Researcher: The target is a putative bacterial pterin-4-alpha-carbinolamine dehydratase: MARLSAAAITEQLASLSAWIRDGQAIQREFTFPSFLEAVAFANRVAMEAERADHHPDIVIRFRSVMLVYVTHSESGLTQKDFDGARVADRVAEAR

The starting minibinder is: MTEQERINEIIKQILIEIHRLLMRRIDELKSGRYTQLSKEQQEEAIKINKKIAAIVKAIIILL

This is the structural model for those sequences.
Amino acid sequence: MARLSAAAITEQLASLSAWIRDGQAIQREFTFPSFLEAVAFANRVAMEAERADHHPDIVIRFRSVMLVYVTHSESGLTQKDFDGARVADRVAEAR
Amino acid sequence: MTEQERINEIIKQILIEIHRLLMRRIDELKSGRYTQLSKEQQEEAIKINKKIAAIVKAIIILL
């Protein structure tokens, strides 16, 4: 629940090669072969976010989906953000 | 913000955009759509792009 230290953030990001920290958030863009696949991915991410009660920004631009995780109540990154990123990666690989 | 800090922030934003483009390229290679590459060539290209992306990310962390 509490905001992660800089060292913990560095360690978590090392295991999430495709994710980049930008400011208080982490983000990754996913690109799919078609618009419908992008929407299906976004829907699966949304369902996982509801289960976790922790939601990313989801931005669909044609075949791309940008996911942005931050814990707004903490004005920074918590373990929930990195857990969400791992789930998103798993969902993308399961297609 | 010092002059050096401002320069570093500009460089960081450029590198973040480069990283995004590399990830997009990796996704396109994984899809196999519209590529003339063999399976082995696709895997090698993915590995190369992943290595470059890791280097770019390491530089971002240092800035």
């Amino acid at each position: 629940m509490a905001r992660l230290s800089a060292a913990a953030i560095t360690e978590q990001l090392a295991s999430l090669s495709a994710w980049i920290r930008d400011g208080q958030a982490i983000q990754r863009e996913f690109t799919f072969p078609s618009f419908l696949e992008a929407v299906a991915f976004a829907n699966r991410v949304a369902m996982e976010a509801e289960r976790a009660d922790h939601h990313p920004d989801i931005v669909i631009r044609f075949r791309s989906v940008m996911l942005v995780y931050v814990t707004h109540s903490e004005s920074g990154l918590t373990q929930k953000d990195f857990d969400g990123a791992r789930v998103a990666d798993r969902v993308a690989e399961a297609r | 913000m010092t002059e050096q800090e401002r320069i570093n922030e500009i460089i960081k934003q450029i590198l973040i955009e480069i990283h995004r483009l590399l990830m997009r390229r990796i996704d396109e290679l994984k899809s196999g759509r519209y590529t003339q590459l063999s399976k082995e060539q696709q895997e090698e290209a993915i590995k190369i792009n992943k290595k470059i992306a890791a280097i770019v990310k390491a530089i971002i962390i240092l800035l």

Modeller: All structures and binding outcomes here are predictions, with no measurements behind them.

Researcher: How would a binder carrying Ile16→Met and Asp27→Asn fare against the start?

Modeller: Likely far worse. In the binder's first helix, Ile16 rests against target Ile20 and Asp22, while Asp27 forms a salt bridge with target Arg28 and hydrogen-bonds to the backbone of target Thr31. Asparagine removes that charge and methionine is more flexible, but the variant cannot be placed reliably, and either could be responsible.

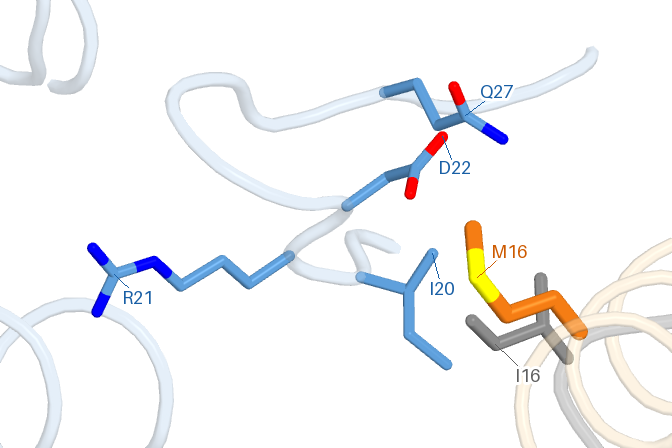
Ile16→Met near target Ile20 and Asp22, with the old side chain gray, the new orange and target residues blue. Only one of the repeated predictions is pictured each time, with dashes for its possible hydrogen bonds; the discussion ignores those that don't recur across predictions.

Researcher: Is complex formation favoured or disfavoured by His19→Ile with Met23→Val?

Modeller: Strongly disfavoured, in the prediction. Both original residues touch target Ala18, and His19 also meets target Ile20. No dependable binding mode emerges; perhaps these beta-branched replacements reach less far and suit the helix less well.

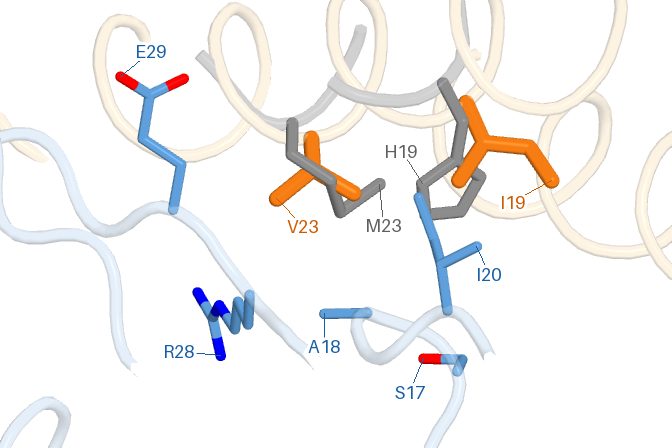
His19→Ile and Met23→Val beside target Ala18 and Ile20.

Researcher: What do Ser31→His and Arg33→Leu do to the strength of the complex?

Modeller: They are predicted to strengthen it. Binder Ser31 only grazes target Pro33, whereas histidine lies against target Phe32 and Pro33 and hydrogen-bonds to the target's Thr31 backbone. In the binder's loop, leucine trades a likely repulsion from target Arg63 for contact with that proline. Either change may help, and this variant becomes the parent.

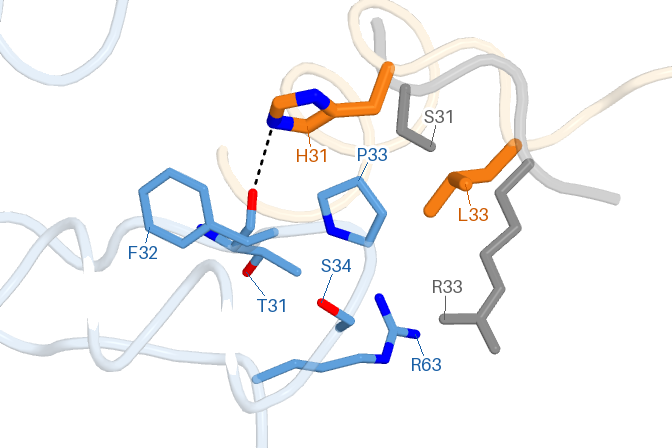
Ser31→His and Arg33→Leu near target Thr31, Phe32, Pro33 and Arg63.

Researcher: Were that parent to carry Gln13→Asn and Leu33→Trp, how would it fare?

Modeller: Likely worse. Binder Gln13 hydrogen-bonds to target Asp22, which the shorter asparagine scarcely reaches. Tryptophan keeps contact with target Pro33 and adds Arg63, so the lost bond is a plausible cause, though not an isolated one.

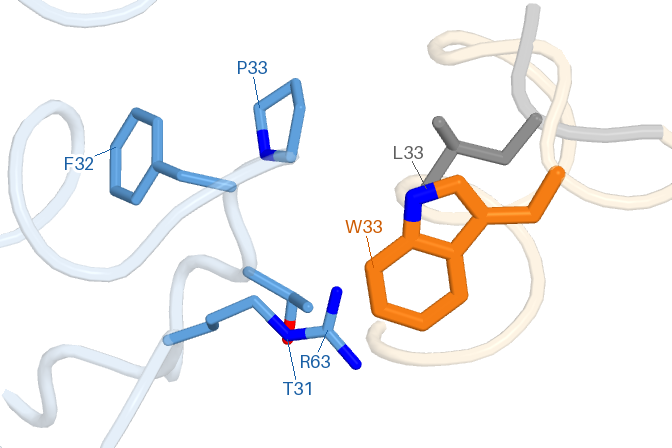
Leu33→Trp beside target Pro33 and Arg63.

Researcher: Do Arg20→Leu and Leu33→Ala favour binding?

Modeller: They are expected to disfavour it sharply. The binder's Arg20 lies across target strand residues Glu29 and Met66, and its Leu33 covers target Pro33. Shortening both may sacrifice those contacts, although the variant's placement is uncertain.

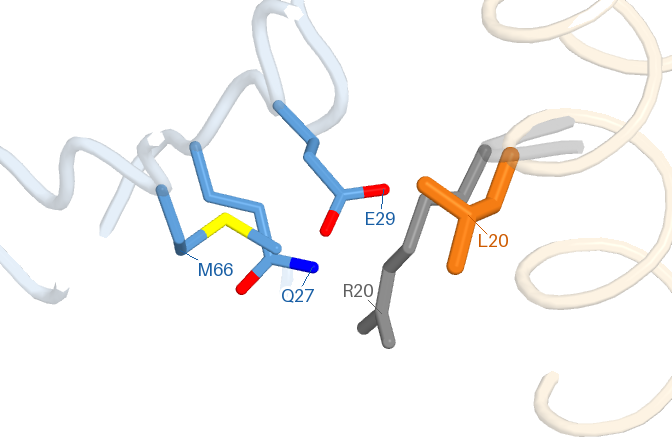
Arg20→Leu near target Glu29 and Met66.

Researcher: How do Arg24→His and His31→Ala affect the complex's strength?

Modeller: They weaken it greatly, as modelled. In the parent, Arg24 touches target Thr31, while His31 bonds to that residue's backbone and meets the adjoining loop. No reliable arrangement is found, but alanine has no side-chain group to replace that bond.

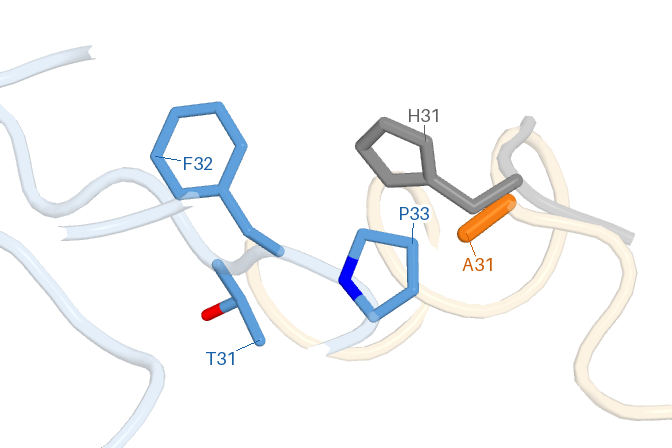
His31→Ala beside target Thr31, Phe32 and Pro33.

Researcher: How would Arg24→Lys with Asp27→Pro compare with the parent?

Modeller: Likely far worse. Both parent residues contact target Thr31, and Asp27 pairs with target Arg28. Lysine keeps its position's charge, but proline removes the acid and probably disrupts the helix. The variant has no trustworthy placement to confirm this.

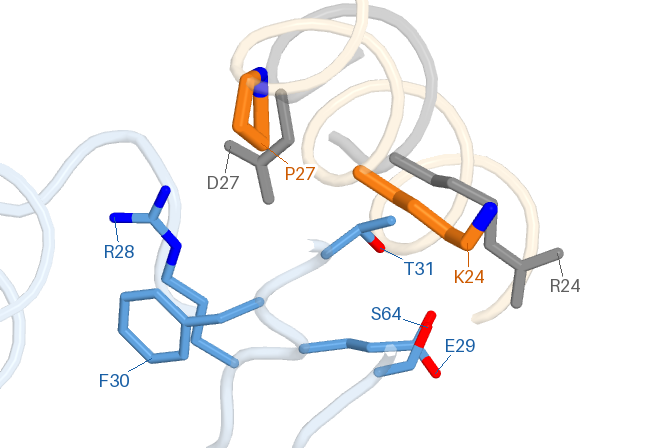
Arg24→Lys and Asp27→Pro overlaid on the parent's pose, near target Arg28, Glu29 and Thr31.

Researcher: Is association favoured by Ile16→Ser and Glu28→Tyr?

Modeller: It is predicted to be heavily disfavoured. Serine offers little of isoleucine's nonpolar surface to target Ile20, and tyrosine cannot reproduce the salt bridge from binder Glu28 to target Arg63. Either loss could matter; the new contacts are unresolved.

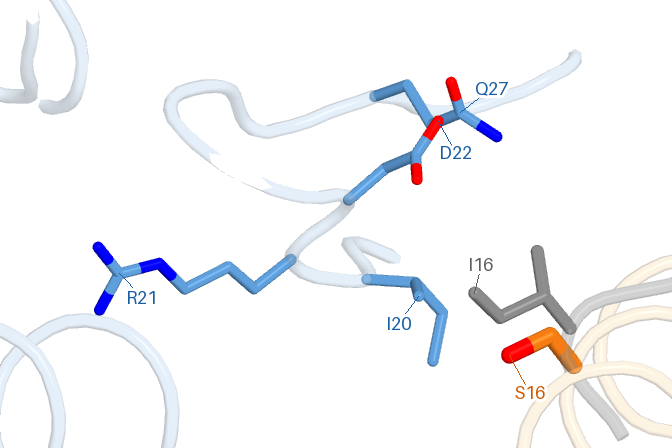
Ile16→Ser near target Ile20 and Asp22.

Researcher: What do Arg20→Lys and Arg24→Tyr do to binding strength?

Modeller: Computed binding is much weaker. These binder arginines lie over target Glu29, Met66 and Thr31. Their reach and branched, charged tips may matter beyond charge alone, but no convincing complex emerges to show how.

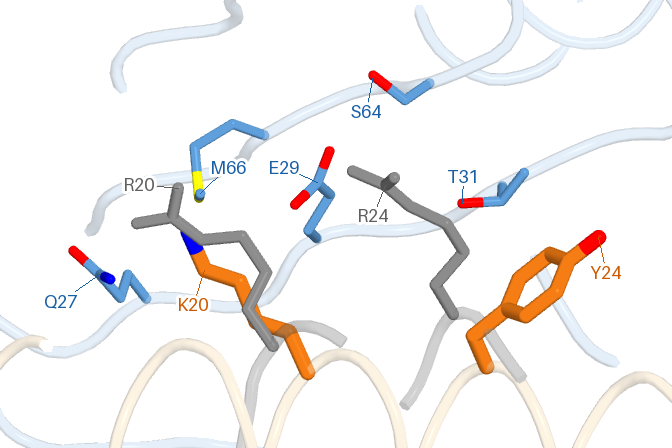
Arg20→Lys and Arg24→Tyr near target Glu29, Thr31 and Met66.

Researcher: How would the binder fare with His31→Thr and Gln42→Arg?

Modeller: Likely worse than the parent. The threonine still touches target Pro33 but loses target Phe32 and the backbone hydrogen bond. That probably outweighs a new contact between binder Tyr34 and target Arg63. Position 42, in the binder's second helix, makes no lasting contact either way.

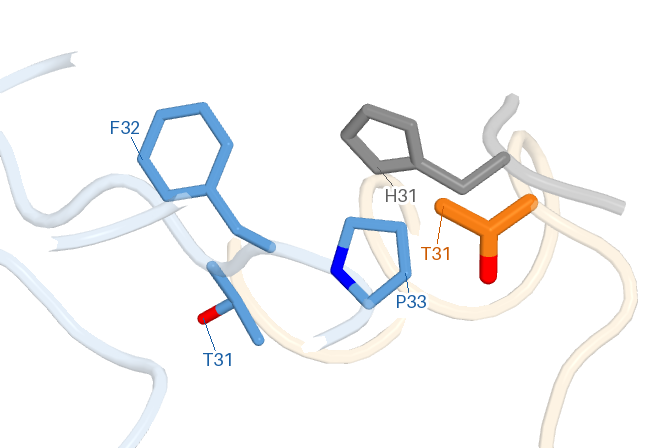
His31→Thr beside target Thr31, Phe32 and Pro33.

Researcher: Do His19→Phe and Leu33→Glu favour or disfavour the complex?

Modeller: They favour it in the prediction, and both pass into the parent. Phenylalanine covers target Ala18 and Ile20 as histidine does, with a more hydrophobic ring. Glutamate exchanges contact with target Pro33 for a salt bridge to Arg63. Together they seem to outweigh losses elsewhere, including the bridge between binder Asp27 and target Arg28.

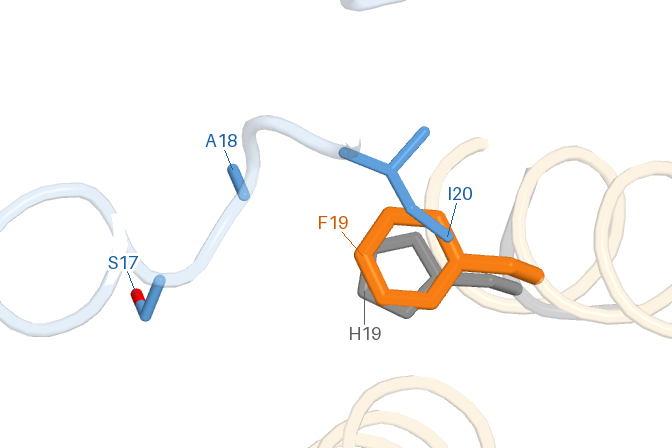
His19→Phe beside target Ala18 and Ile20.

Researcher: What happens to the complex's strength with Arg24→Leu and His31→Val?

Modeller: It is expected to fall steeply. In this parent, Arg24 forms a salt bridge with target Glu29, which leucine cannot do. Valine may also cover target Phe32 and Pro33 less fully than histidine, though where this variant sits is unclear.

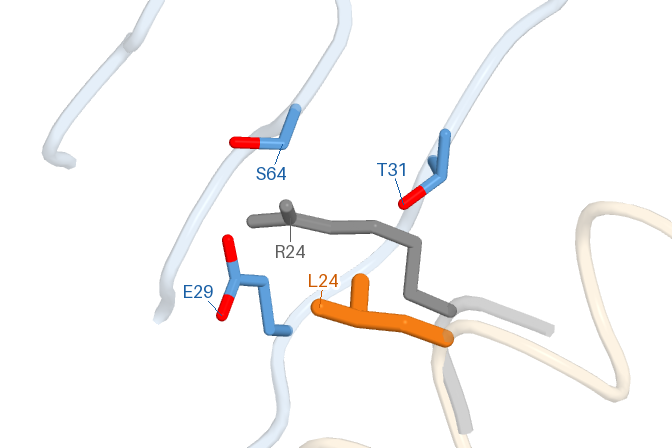
Arg24→Leu near target Glu29 and Thr31.

Researcher: Were the binder to carry Met23→Tyr and His31→Ile, how would it rank?

Modeller: Likely on par with the parent, which is retained. Tyrosine keeps contact with target Ala18, and isoleucine with target Phe32 and Pro33. Binder Phe19 gains target Trp19, while binder Arg24 loses target Thr31 and binder Glu28 loses its salt bridge. These shifts may cancel.

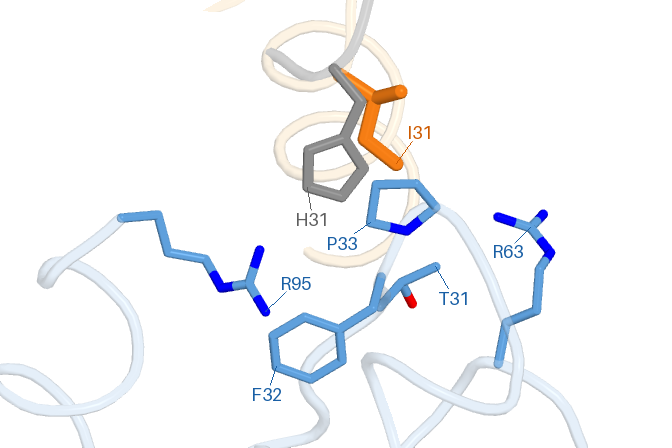
His31→Ile near target Phe32, Pro33 and Arg63.

Researcher: Is complex formation favoured by Ile16→Val with Glu33→Asn?

Modeller: Strongly disfavoured, as computed. Binder position 16 shifts its contact from target Asp22 to Ile20, and binder Gln13 loses its hydrogen bond to that aspartate. Neutral asparagine merely brushes target Pro33 and Arg63, forfeiting the salt bridge. Both polar losses probably contribute.

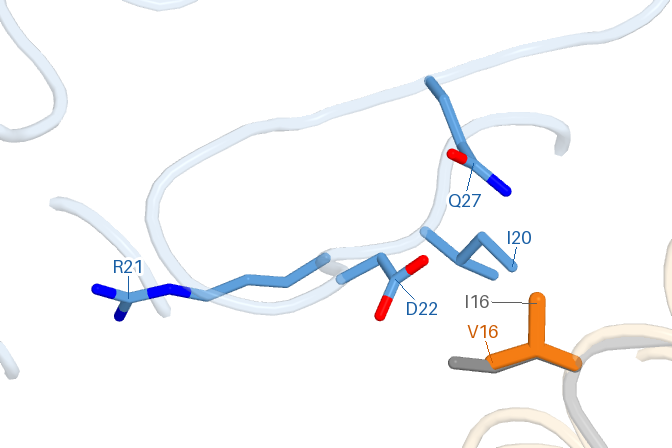
Ile16→Val near target Ile20 and Asp22.

Researcher: What does pairing Glu33→Asn with Lys57→Val do to binding?

Modeller: It greatly weakens predicted binding. From the binder's second helix, Lys57 hydrogen-bonds to the backbone of target Leu13, Leu16 and Trp19, which valine's side chain cannot do. The charge facing target Arg63 also goes, so the blame cannot be divided, and no bound position is dependable.

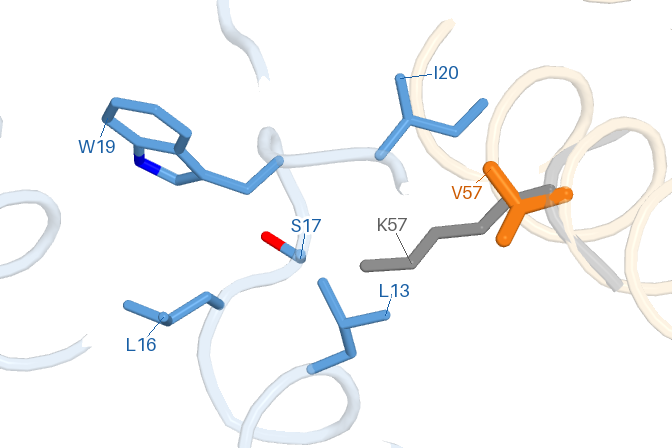
Lys57→Val overlaid on the parent's pose, near target Leu13, Leu16 and Trp19.

Researcher: How would Met23→Trp with Leu62→Ala fare?

Modeller: Likely better, and both changes join the parent. Tryptophan's broad ring extends the contact from target Ala18 to Ser17. Binder Phe19 also reaches target Trp19, and binder Asp27 regains its bridge to target Arg28. Binder position 62 has no persistent contact before or after, which suggests a role for tryptophan without isolating it.

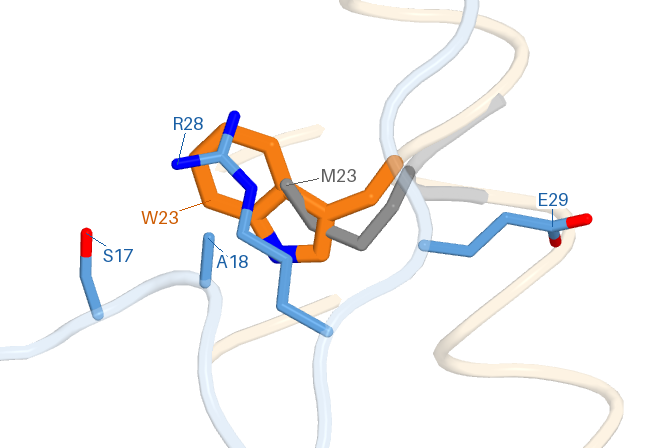
Met23→Trp beside target Ser17 and Ala18.

Researcher: Do Phe19→Tyr and His31→Glu favour association?

Modeller: They are predicted to disfavour it severely. Tyrosine adds a hydroxyl where phenylalanine nestles against target Ala18, Trp19 and Ile20. Glutamate puts a charge where histidine meets target Phe32, Pro33 and the Thr31 backbone. Burying either polar group could be costly, but the variant's contacts remain uncertain.

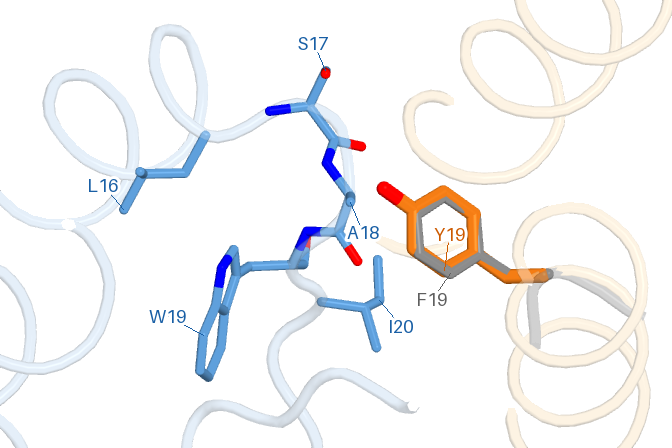
Phe19→Tyr overlaid on the parent's pose, near target Ala18, Trp19 and Ile20.

Researcher: Which design ranks best overall?

Modeller: The one carrying His19→Phe, Met23→Trp, Ser31→His, Arg33→Glu and Leu62→Ala. It is predicted to bind far better than the start, with a confidently modelled interface: MTEQERINEIIKQILIEIFRLLWRRIDELKHGEYTQLSKEQQEEAIKINKKIAAIVKAIIIAL

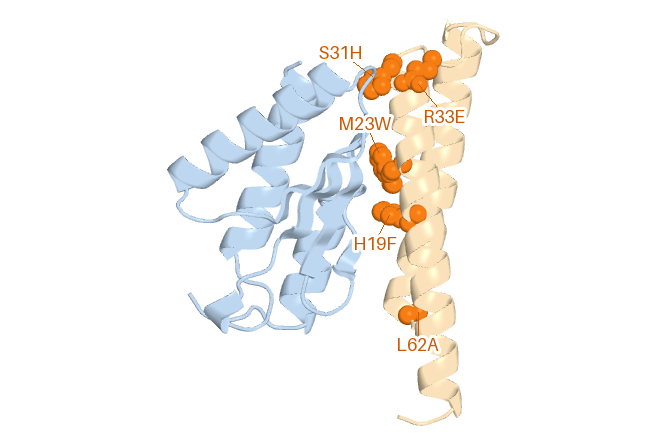
The final complex, with the target pale blue, the binder pale orange and side chains that differ from the start as orange spheres.

Researcher: What does this target want from a binder?

Modeller: The predictions favour hydrophobic cover from binder Ile16, Phe19 and Trp23 over the target stretch from Ser17 to Ile20. Binder position 31 suits a side chain that reaches both target Phe32 and Pro33. Histidine can add a backbone hydrogen bond, though isoleucine is tolerated alongside binder Tyr23.

Around these patches they favour matched charges: binder Arg20 and Arg24 facing target Glu29, Asp27 facing target Arg28, Glu28 and Glu33 facing target Arg63, and Lys30 facing target Glu93. Long hydrogen-bond donors complete the interface, with binder Gln13 reaching target Asp22 and binder Lys57 reaching the target backbone.

They argue against shortening these side chains, removing paired charges, placing a positive charge beside target Arg63, adding a hydroxyl at binder position 19 or an acid at 31, and putting proline in the first helix. Because every variant combines changes, each single-position preference remains an inference.